User: The target is Gene 85 protein from Caudoviricetes, possibly a single domain of it.

Target sequence: MTEELVNHLFEAIVVENVKRANANMAEPYNHSVYKFHEDRIDRLVTTLADGNEALRDQFYEALFDITWDGVAWAKKVFAEISRDIAEG

Starting nanobody, numbered sequentially along the chain: EVQLVESGGGLVQAGDSLRLSCTASGRTSDIRVMAWFRQAPGKEREFVSVIRWRSGRADYADSVRGRFSISADSAKNTVYLQMNSLKPEDTAVYYCAVAKLPPFLLERLIHDVDHWGQGTQVTVSS

Computed backbone of the complex, before any changes:
């Protein structure tokens, strides 16, 4: 899998996570919509990792970093990913 | 799959402490968040505490903040909930829970849960 394809698939995961966030905060809340985006993230991560469990773990940890953990690091990663999404 | 076994519940008096344990087995590589929920008789299951395995970052419901402490021992696939200064209103069945994806809001974490334990009873008498 080429570096360019890896970057595009990761961008898709980030976009889907934004849709998951929107579904989580939506009024009225629709659990089926939220689960749809969760399932889509898992399918994308599984495809991108292509049986490589260490890589799969890295993608999930990156999602945590941009969603839940580090403020300064998350801002840097989010800016890089958002720029890639806008260009792609 | 993932299996979760809680232990450490019991009957105690107000002001006492208890330590709950939750041990995970099976496909534990998918565990990235571990959480405790509780359910009192006639009430909905409510969030208590959460920890991220990798970083050790933790958070708490306001009702337990300062009294409860969550920790993880990744070598044993185990998380603990140290409950200090227990009150009668802490009486509930305590459930261990795991999730693969990061939560956005703690009050909605229940929607992210992939697997639940069977629960352990904690009773705090006055």
């Amino acid at each position: 899998m080429t570096e360019e394809l890896v970057n595009h698939l990761f961008e898709a995961i980030v976009v889907e996570n934004v849709k998951r966030a929107n579904a989580n905060m939506a009024e009225p809340y629709n659990h089926s919509v939220y689960k749809f985006h969760e399932d889509r993230i898992d399918r994308l991560v599984t495809t991108l990792a292509d049986g490589n469990e260490a890589l799969r773990d890295q993608f999930y940890e990156a999602l945590f970093d941009i969603t839940w953990d580090g403020v300064a690091w998350a801002k840097k990663v989010f800016a890089e990913i958002s720029r890639d999404i806008a260009e792609g | 799959e993932v299996q979760l076994v809680e232990s450490g519940g019991g009957l105690v008096q107000a002001g006492d402490s208890l330590r709950l344990s939750c041990t995970a087995s099976g496909r534990t590589s998918d565990i990235r968040v571990m959480a405790w929920f509780r359910q009192a008789p006639g009430k909905e299951r409510e969030f208590v505490s959460v920890i991220r395995w990798r970083s050790g970052r933790a958070d708490y419901a306001d009702s337990v903040r300062g009294r409860f402490s969550i920790s993880a021992d990744s070598a044993k696939n185990t998380v603990y909930l140290q409950m200090n200064s227990l009150k009668p209103e802490d009486t509930a069945v305590y459930y261990c829970a795991v999730a693969k994806l990061p939560p956005f809001l703690l009050e909605r974490l229940i929607h992210d849960v992939d697997h639940w334990g069977q629960g352990t009873q904690v009773t705090v008498s006055s």

All structures and outcomes here are computed, not measured in experiments.

Round 1 is R54K/S55Y/H111I. In the binder's CDR2, R54 forms a salt bridge with target D57 and touches E61, while S55 has no steady partner. In CDR3, H111 rests against target Y29, H31 and Y34. What happens?

Model: The combination is predicted to be harmful. The variant cannot be placed reliably on the target, so its contacts offer no explanation.

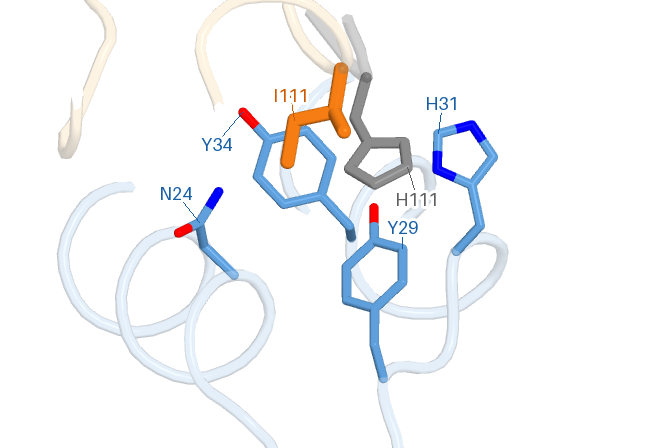
H111I near target N24, Y29, H31 and Y34, with the old side chain gray, the new one orange and target residues blue. In every panel, a dashed line is a polar contact in that particular model; a bond that most other predictions lack is treated as absent in the text.

User: Round 2 is L101Y/F104Q/H111S, all in CDR3. L101 touches target R20, E38 and Y60, and F104 touches target R20, A21, N24, Y34 and T67. How does it compare?

Model: It scores far below the starting design, and its placement is uncertain. Replacing rings with smaller polar groups may cost buried surface.

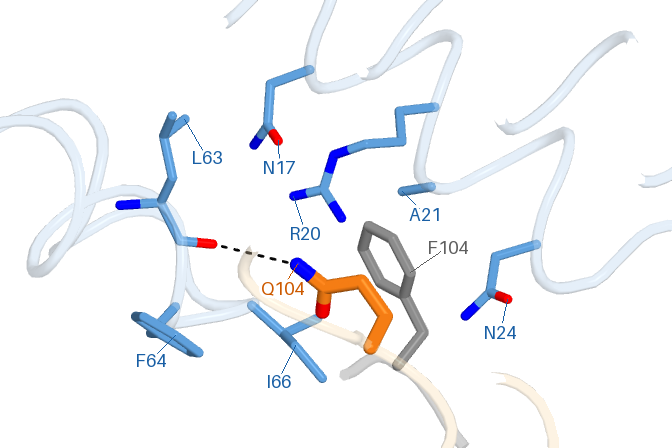
F104Q among target N17, R20, A21, N24, L63 and F64.

User: Round 3 is R32L/R57F. Binder R32, in CDR1, pairs with target D57 and E61 and lies against Y60 and F64. Binder R57, in CDR2, pairs with target D69 and touches W68. The result?

Model: This is computed to be unfavorable, with no dependable model of the complex. Removing positive charges that face an acidic helix is a plausible cause.

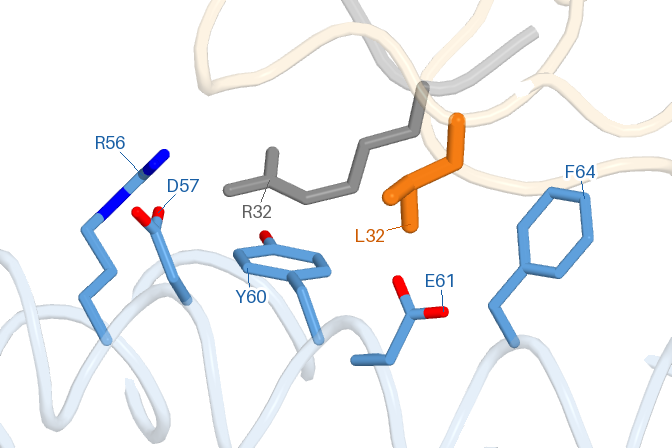
R32L beside target R56, D57, Y60, E61 and F64.

User: Round 4 is K100H. This CDR3 lysine forms a salt bridge with target D42, touches Y60 and sits near the positively charged R56. What follows?

Model: It is predicted to strengthen binding greatly, and becomes the best design so far. H100 hydrogen-bonds to target D42 and lies against both D42 and Y60. Histidine, usually neutral, probably satisfies the aspartate without being repelled by target R56.

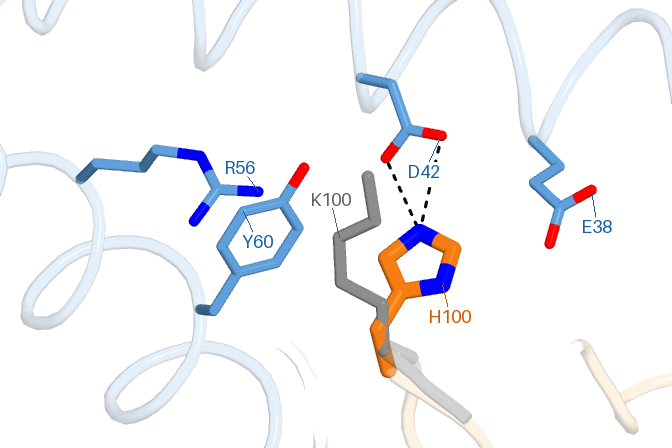
K100H with target E38, D42, R56 and Y60.

User: Round 5 is V33I/H100K/E107D. Binder V33, in CDR1, touches target F64 and W68, H100 bonds to target D42, and E107 has no steady contact. How does it fare?

Model: It scores far below the best design so far. I33 keeps the same partners and D107 finds none. K100 regains its salt bridge but also the repulsion from target R56, the likeliest cause given round 4.

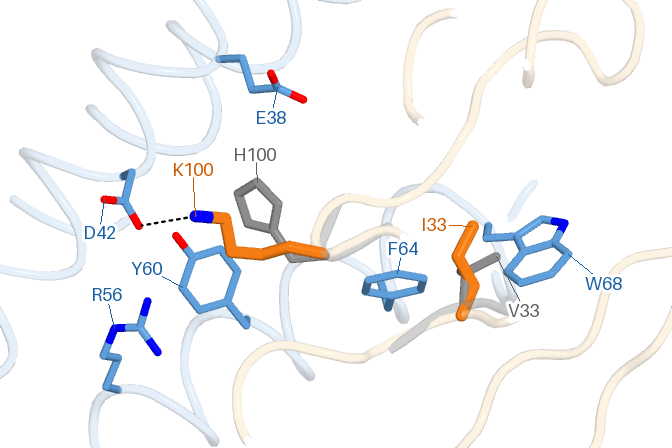
H100K and V33I with target D42, R56, Y60, F64 and W68.

User: Round 6 is F104I. The ring now meets target R20, A21, N24, M25 and T67. What does isoleucine do?

Model: It is predicted to be harmful. I104 keeps target R20, A21 and N24 and gains Y34, but loses M25 and T67. The links from binder R32 to target E61 and from binder H100 to target D42 also break, so in this setting the smaller side chain may shift the fit.

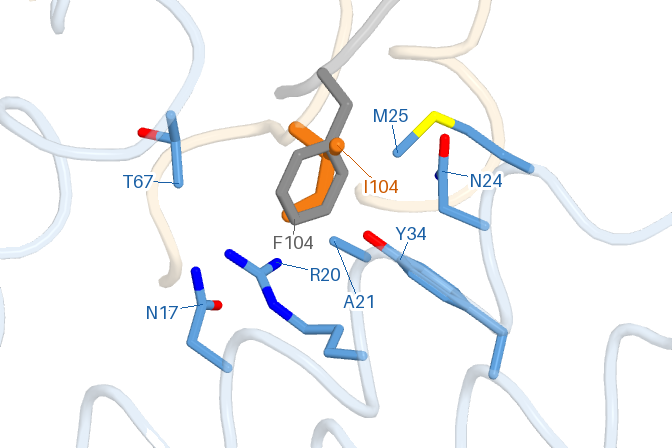
F104I among target R20, A21, N24, M25, Y34 and T67.

User: Round 7 is F104I/D112S. Binder F104 sits as before, and D112, in CDR3, pairs with target R20 and hydrogen-bonds to Y34. And the outcome?

Model: The pair is computed to be unfavorable. S112 keeps the bond to target Y34 but gives up the salt bridge, and I104 again misses target M25 and T67. F104I costs something alone, so the serine need not be responsible.

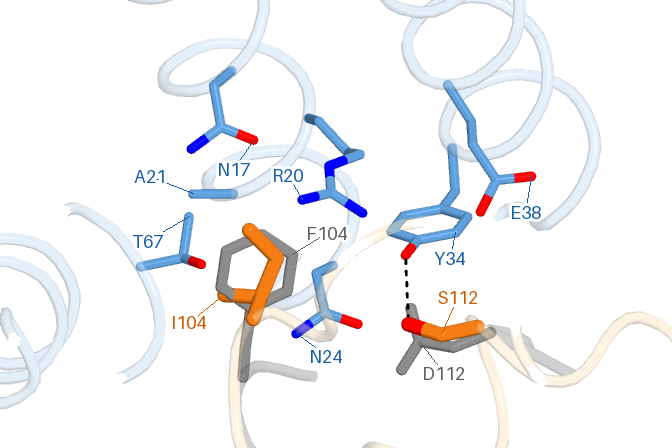
F104I and D112S with target R20, A21, N24, Y34 and E38.

User: Round 8 is R32H/P103S/D112N. Binder R32 pairs with target D57 and E61, P103 in CDR3 touches target W68, and D112 pairs with target R20. What is predicted?

Model: Binding is predicted to weaken sharply. H32 hydrogen-bonds to target E61, S103 leaves target W68 for N24, and N112 bonds to target N24 and Y34. These neutral bonds may not repay the lost salt bridges and proline's rigidity.

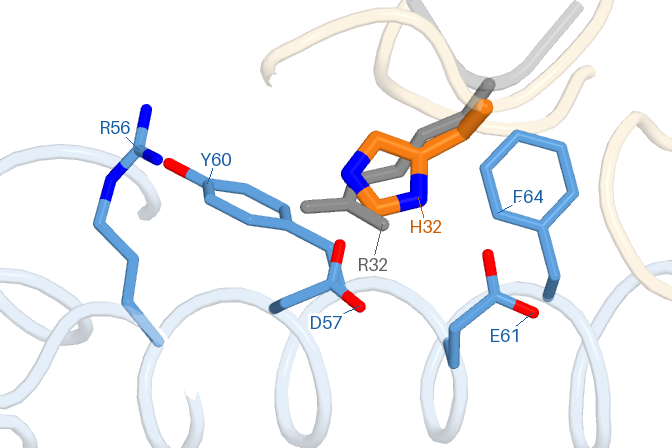
R32H beside target R56, D57, Y60, E61 and F64.

User: Round 9 is H100W/P102I. Binder H100 bonds to target D42. Binder P102 touches target L63, F64 and T67, and its backbone bonds to R20. How do these do?

Model: They are predicted to be very harmful. W100 touches target E38, D42 and Y60 without the hydrogen bond, and I102 trades target L63 for W68. The CDR1 salt bridges to target R56 and E61 vanish, suggesting that the added bulk displaces the binder.

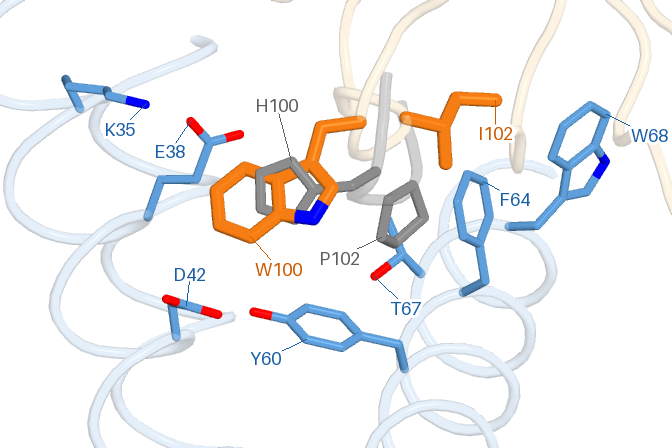
P102I and H100W with target E38, D42, Y60, F64, T67 and W68.

User: Round 10 is R52V/D112V. Binder R52, in CDR2, pairs with target E61, D65 and D69 and lies across F64 and W68. Binder D112 bonds to target R20 and Y34. What changes?

Model: The design scores far below the best design so far. V52 still touches target F64 and W68, and V112 touches target Y34, but the polar bonds at both positions disappear. Leaving those charged target groups unpartnered may be the cost.

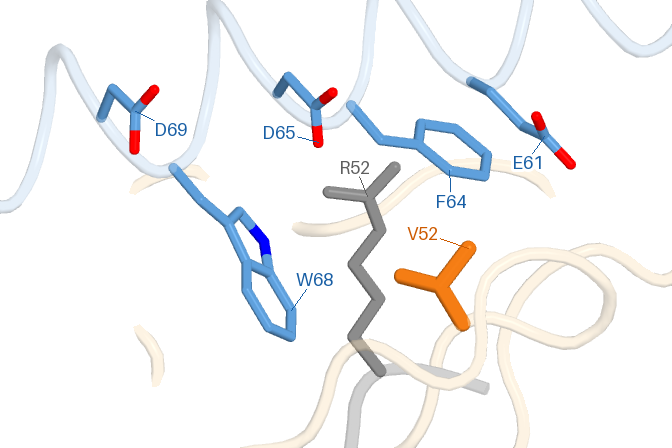
R52V with target E61, F64, D65, W68 and D69.

User: Round 11 is V33I/R52S/H100K. Binder V33 and R52 both touch target F64 and W68, R52 also has its salt bridges, and H100 bonds to target D42. Where does this land?

Model: It is computed to be strongly unfavorable. I33 and S52 retain only target F64, and K100 is back near target R56. Round 5 fares badly with the arginine intact, so R52S cannot be singled out.

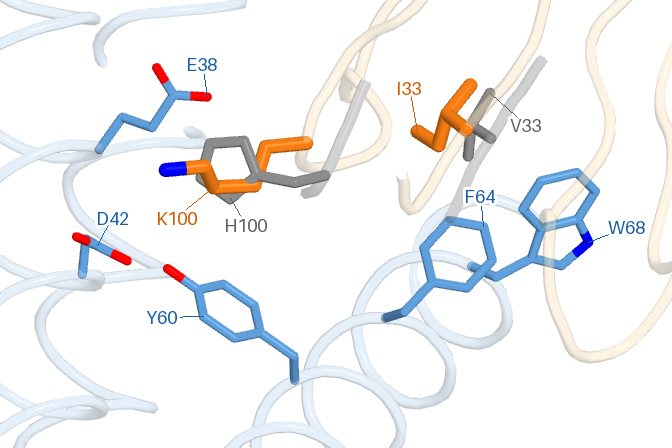
H100K and V33I with target E38, D42, Y60, F64 and W68.

User: Round 12 is R54W/L101I/F104Y. Binder R54 pairs with target D57 and E61, L101 touches target R20, E38 and Y60, and F104 rests on the target helix running from R20 to M25. The verdict?

Model: Predicted binding weakens greatly. No trustworthy arrangement of the complex emerges, so the cause stays open.

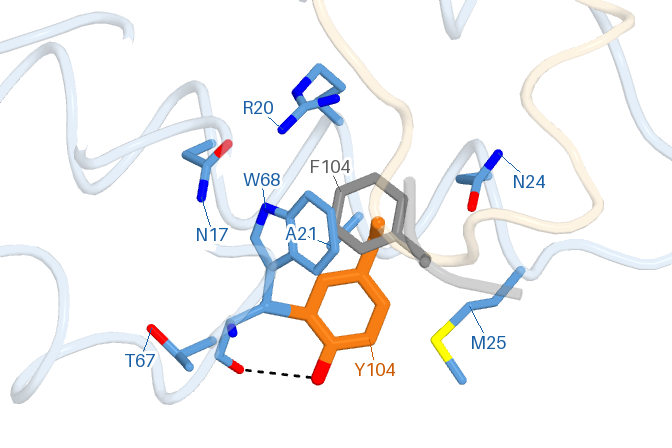
F104Y among target R20, A21, N24, M25, T67 and W68.

User: Round 13 is V50Y/I51V/R52N, all in CDR2. Binder V50 touches target W68, I51 grazes it, and R52 pairs with target E61, D65 and D69. What is the effect?

Model: It is predicted to be harmless, scoring about level, and the best design so far stays. Y50 and V51 have no steady partners, and N52 only brushes target E61 and F64. The contacts do not explain this tolerance, but the R52 salt bridges appear dispensable in this combination.

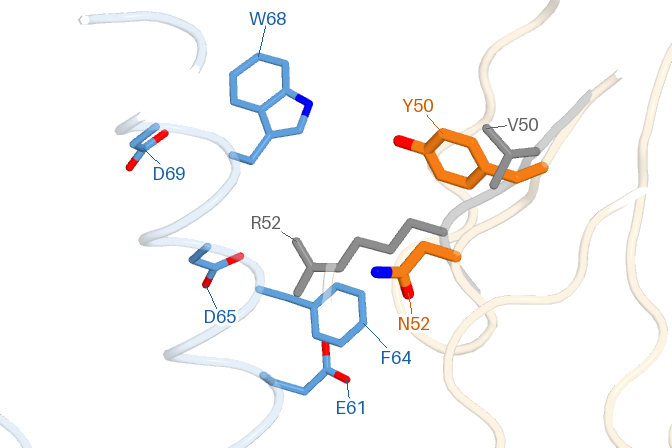
R52N and V50Y with target E61, F64, D65, W68 and D69.

User: Round 14 is L101F/F104I/L109F, all in CDR3. Binder L101 touches target R20, E38 and Y60, F104 touches target R20, A21, N24, M25 and T67, and L109 has no steady contact. How does it score?

Model: It scores above the best design so far and replaces it. F101 reaches target I41, D42 and L63 as well as R20 and E38. I104 keeps all its predecessor's partners except target T67, and F109 makes no steady contact. Since F104I alone is unfavorable, the gain probably depends on its companions, perhaps on F101 filling more space between the target helices.

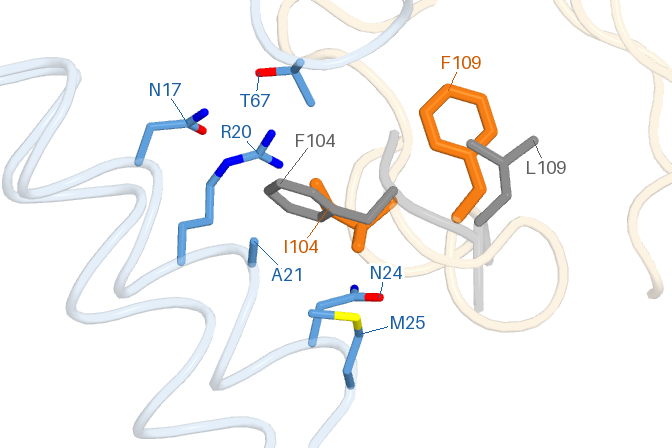
F104I and L109F, with target R20, A21, N24, M25 and T67.

User: Round 15 is R57K/D112S. Binder R57 pairs with target D69 and touches W68. Binder D112 now bonds to target Y34 and sits near E38, with no salt bridge to R20. What results?

Model: The pair is computed to be favorable and is carried forward. K57 loses target D69 but bonds to the backbone of W68, while S112 hydrogen-bonds to target Y34 and E38. Serine plausibly turns a repulsion into a bond and, unlike in round 7, sacrifices no salt bridge. The credit cannot be divided between the substitutions.

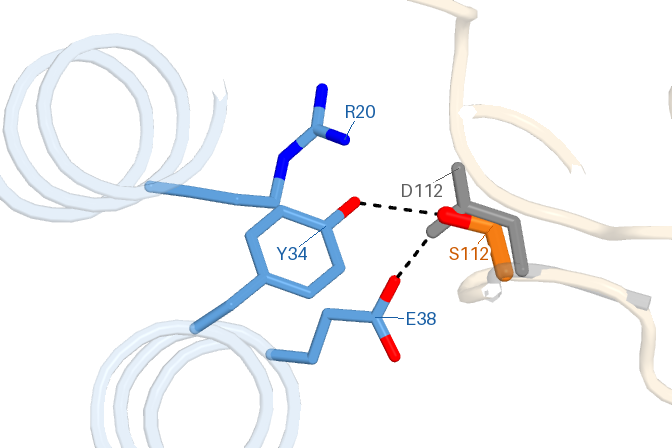
D112S with target R20, Y34 and E38.

User: Round 16 is R54K/F101Y. Binder R54 pairs with target D57, and F101 sits among target R20, E38, I41, D42 and Y60. How does that go?

Model: It is predicted to be very harmful. K54 keeps its salt bridge and Y101 bonds to the backbone of target E38, but binder R32 loses its pairing with target E61. The hydroxyl may be awkward to bury, though R54K could contribute.

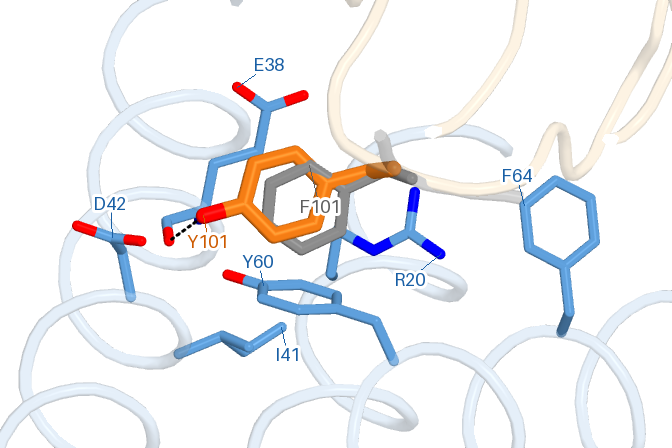
F101Y among target R20, E38, I41, D42, Y60 and F64.

User: Round 17 is I104V/R108H/S112E. Binder I104 touches target R20, A21, N24 and M25. Binder R108, in CDR3, pairs with target E27 and bonds to the backbone of N24 and A26. Binder S112 bonds to target Y34 and E38. What comes of it?

Model: It scores below the best design so far. V104 loses target R20, and H108 loses target E27 and A26. E112 pairs with target R20 but drops the bonds to Y34 and E38. Those losses apparently outweigh the new salt bridge.

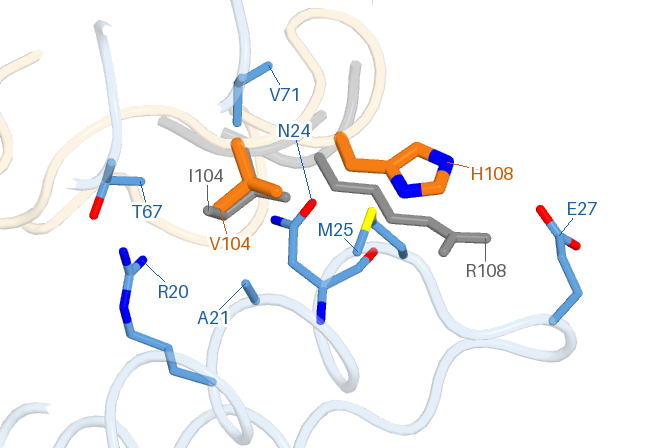
I104V and R108H with target R20, A21, N24, M25 and E27.

User: Round 18 is H111Q. The histidine lies against target Y29, H31 and Y34, and its backbone bonds to K35. What does glutamine do?

Model: It is predicted to weaken binding greatly. Q111 bonds to target N24 and Y29 but leaves H31, Y34 and K35. Distant CDR1 salt bridges also break, so the ring probably helps seat the whole binder against this aromatic patch.

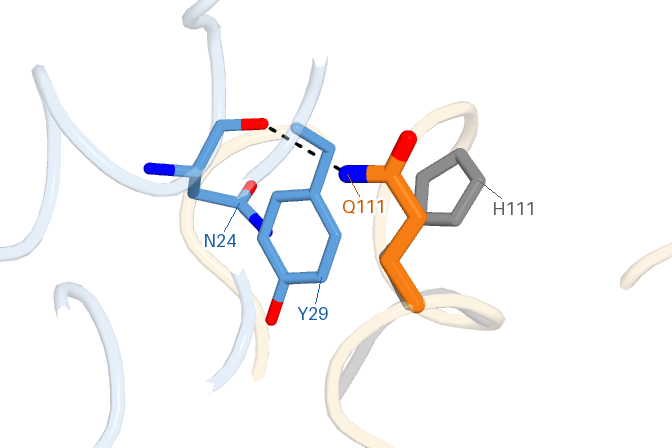
H111Q near target N24 and Y29, with the old binder laid onto the new pose.

User: Round 19 is R52N/F101Y/I104Y. Binder R52 pairs with target E61, D65 and D69, F101 sits by target E38 and I41, and I104 touches target R20, A21, N24 and M25. How does it compare?

Model: It is computed to be highly unfavorable. N52 keeps a hydrogen bond to target E61 but no salt bridges. Y101 bonds to target E38 and D42 and loses Y60, while Y104 moves from target R20 and N24 toward T67 and V71. R52N is tolerated in round 13, which casts suspicion on the tyrosines without isolating either.

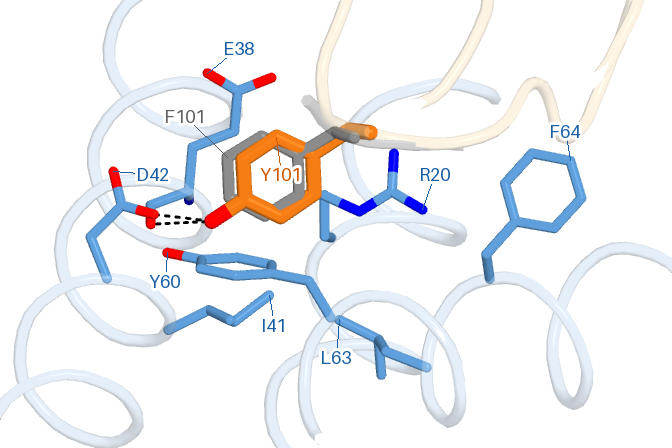
F101Y among target R20, E38, I41, D42, Y60 and L63.

User: Which design is best overall?

Model: The round 15 design, carrying R57K/K100H/L101F/F104I/L109F/D112S, scores far above the start and has a confidently predicted interface.

Its sequence is: EVQLVESGGGLVQAGDSLRLSCTASGRTSDIRVMAWFRQAPGKEREFVSVIRWRSGKADYADSVRGRFSISADSAKNTVYLQMNSLKPEDTAVYYCAVAHFPPILLERFIHSVDHWGQGTQVTVSS

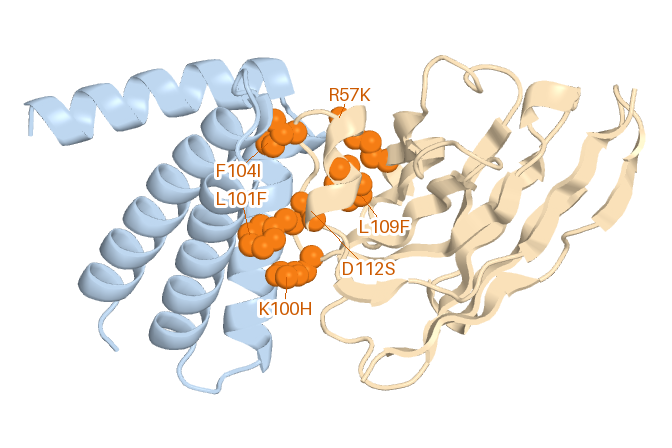
The final complex, with the target pale blue, the binder pale orange and side chains that differ from the start as orange spheres.

User: What does this target want from a binder?

Model: The predictions favor a CDR3 that combines close nonpolar contact with neutral hydrogen bonds. The clearest preferences are histidine at binder position 100, between target D42 and R56, and histidine at 111, against target Y29, H31 and Y34. The best design also has phenylalanine at 101 near target I41, prolines at 102 and 103 against target F64 and W68, and serine at 112 by target E38. Position 104 suits a hydrophobic side chain, with isoleucine favored only alongside binder F101 and F109.

Around that core, the predictions favor positive residues facing the target's acids: binder R32, R52 and R54 along the helix bearing target D57 to D69, and binder R108 by target E27. Binder K57 meets target W68. This evidence comes from combined substitutions, and R52 is replaceable in one setting.

Avoid lysine at binder position 100 and glutamine at 111. Tyrosine at 101 or 104, and tryptophan at 100, appear only in unfavorable combinations. A new hydrogen bond or salt bridge is a poor bargain in these predictions when it disturbs the surrounding fit.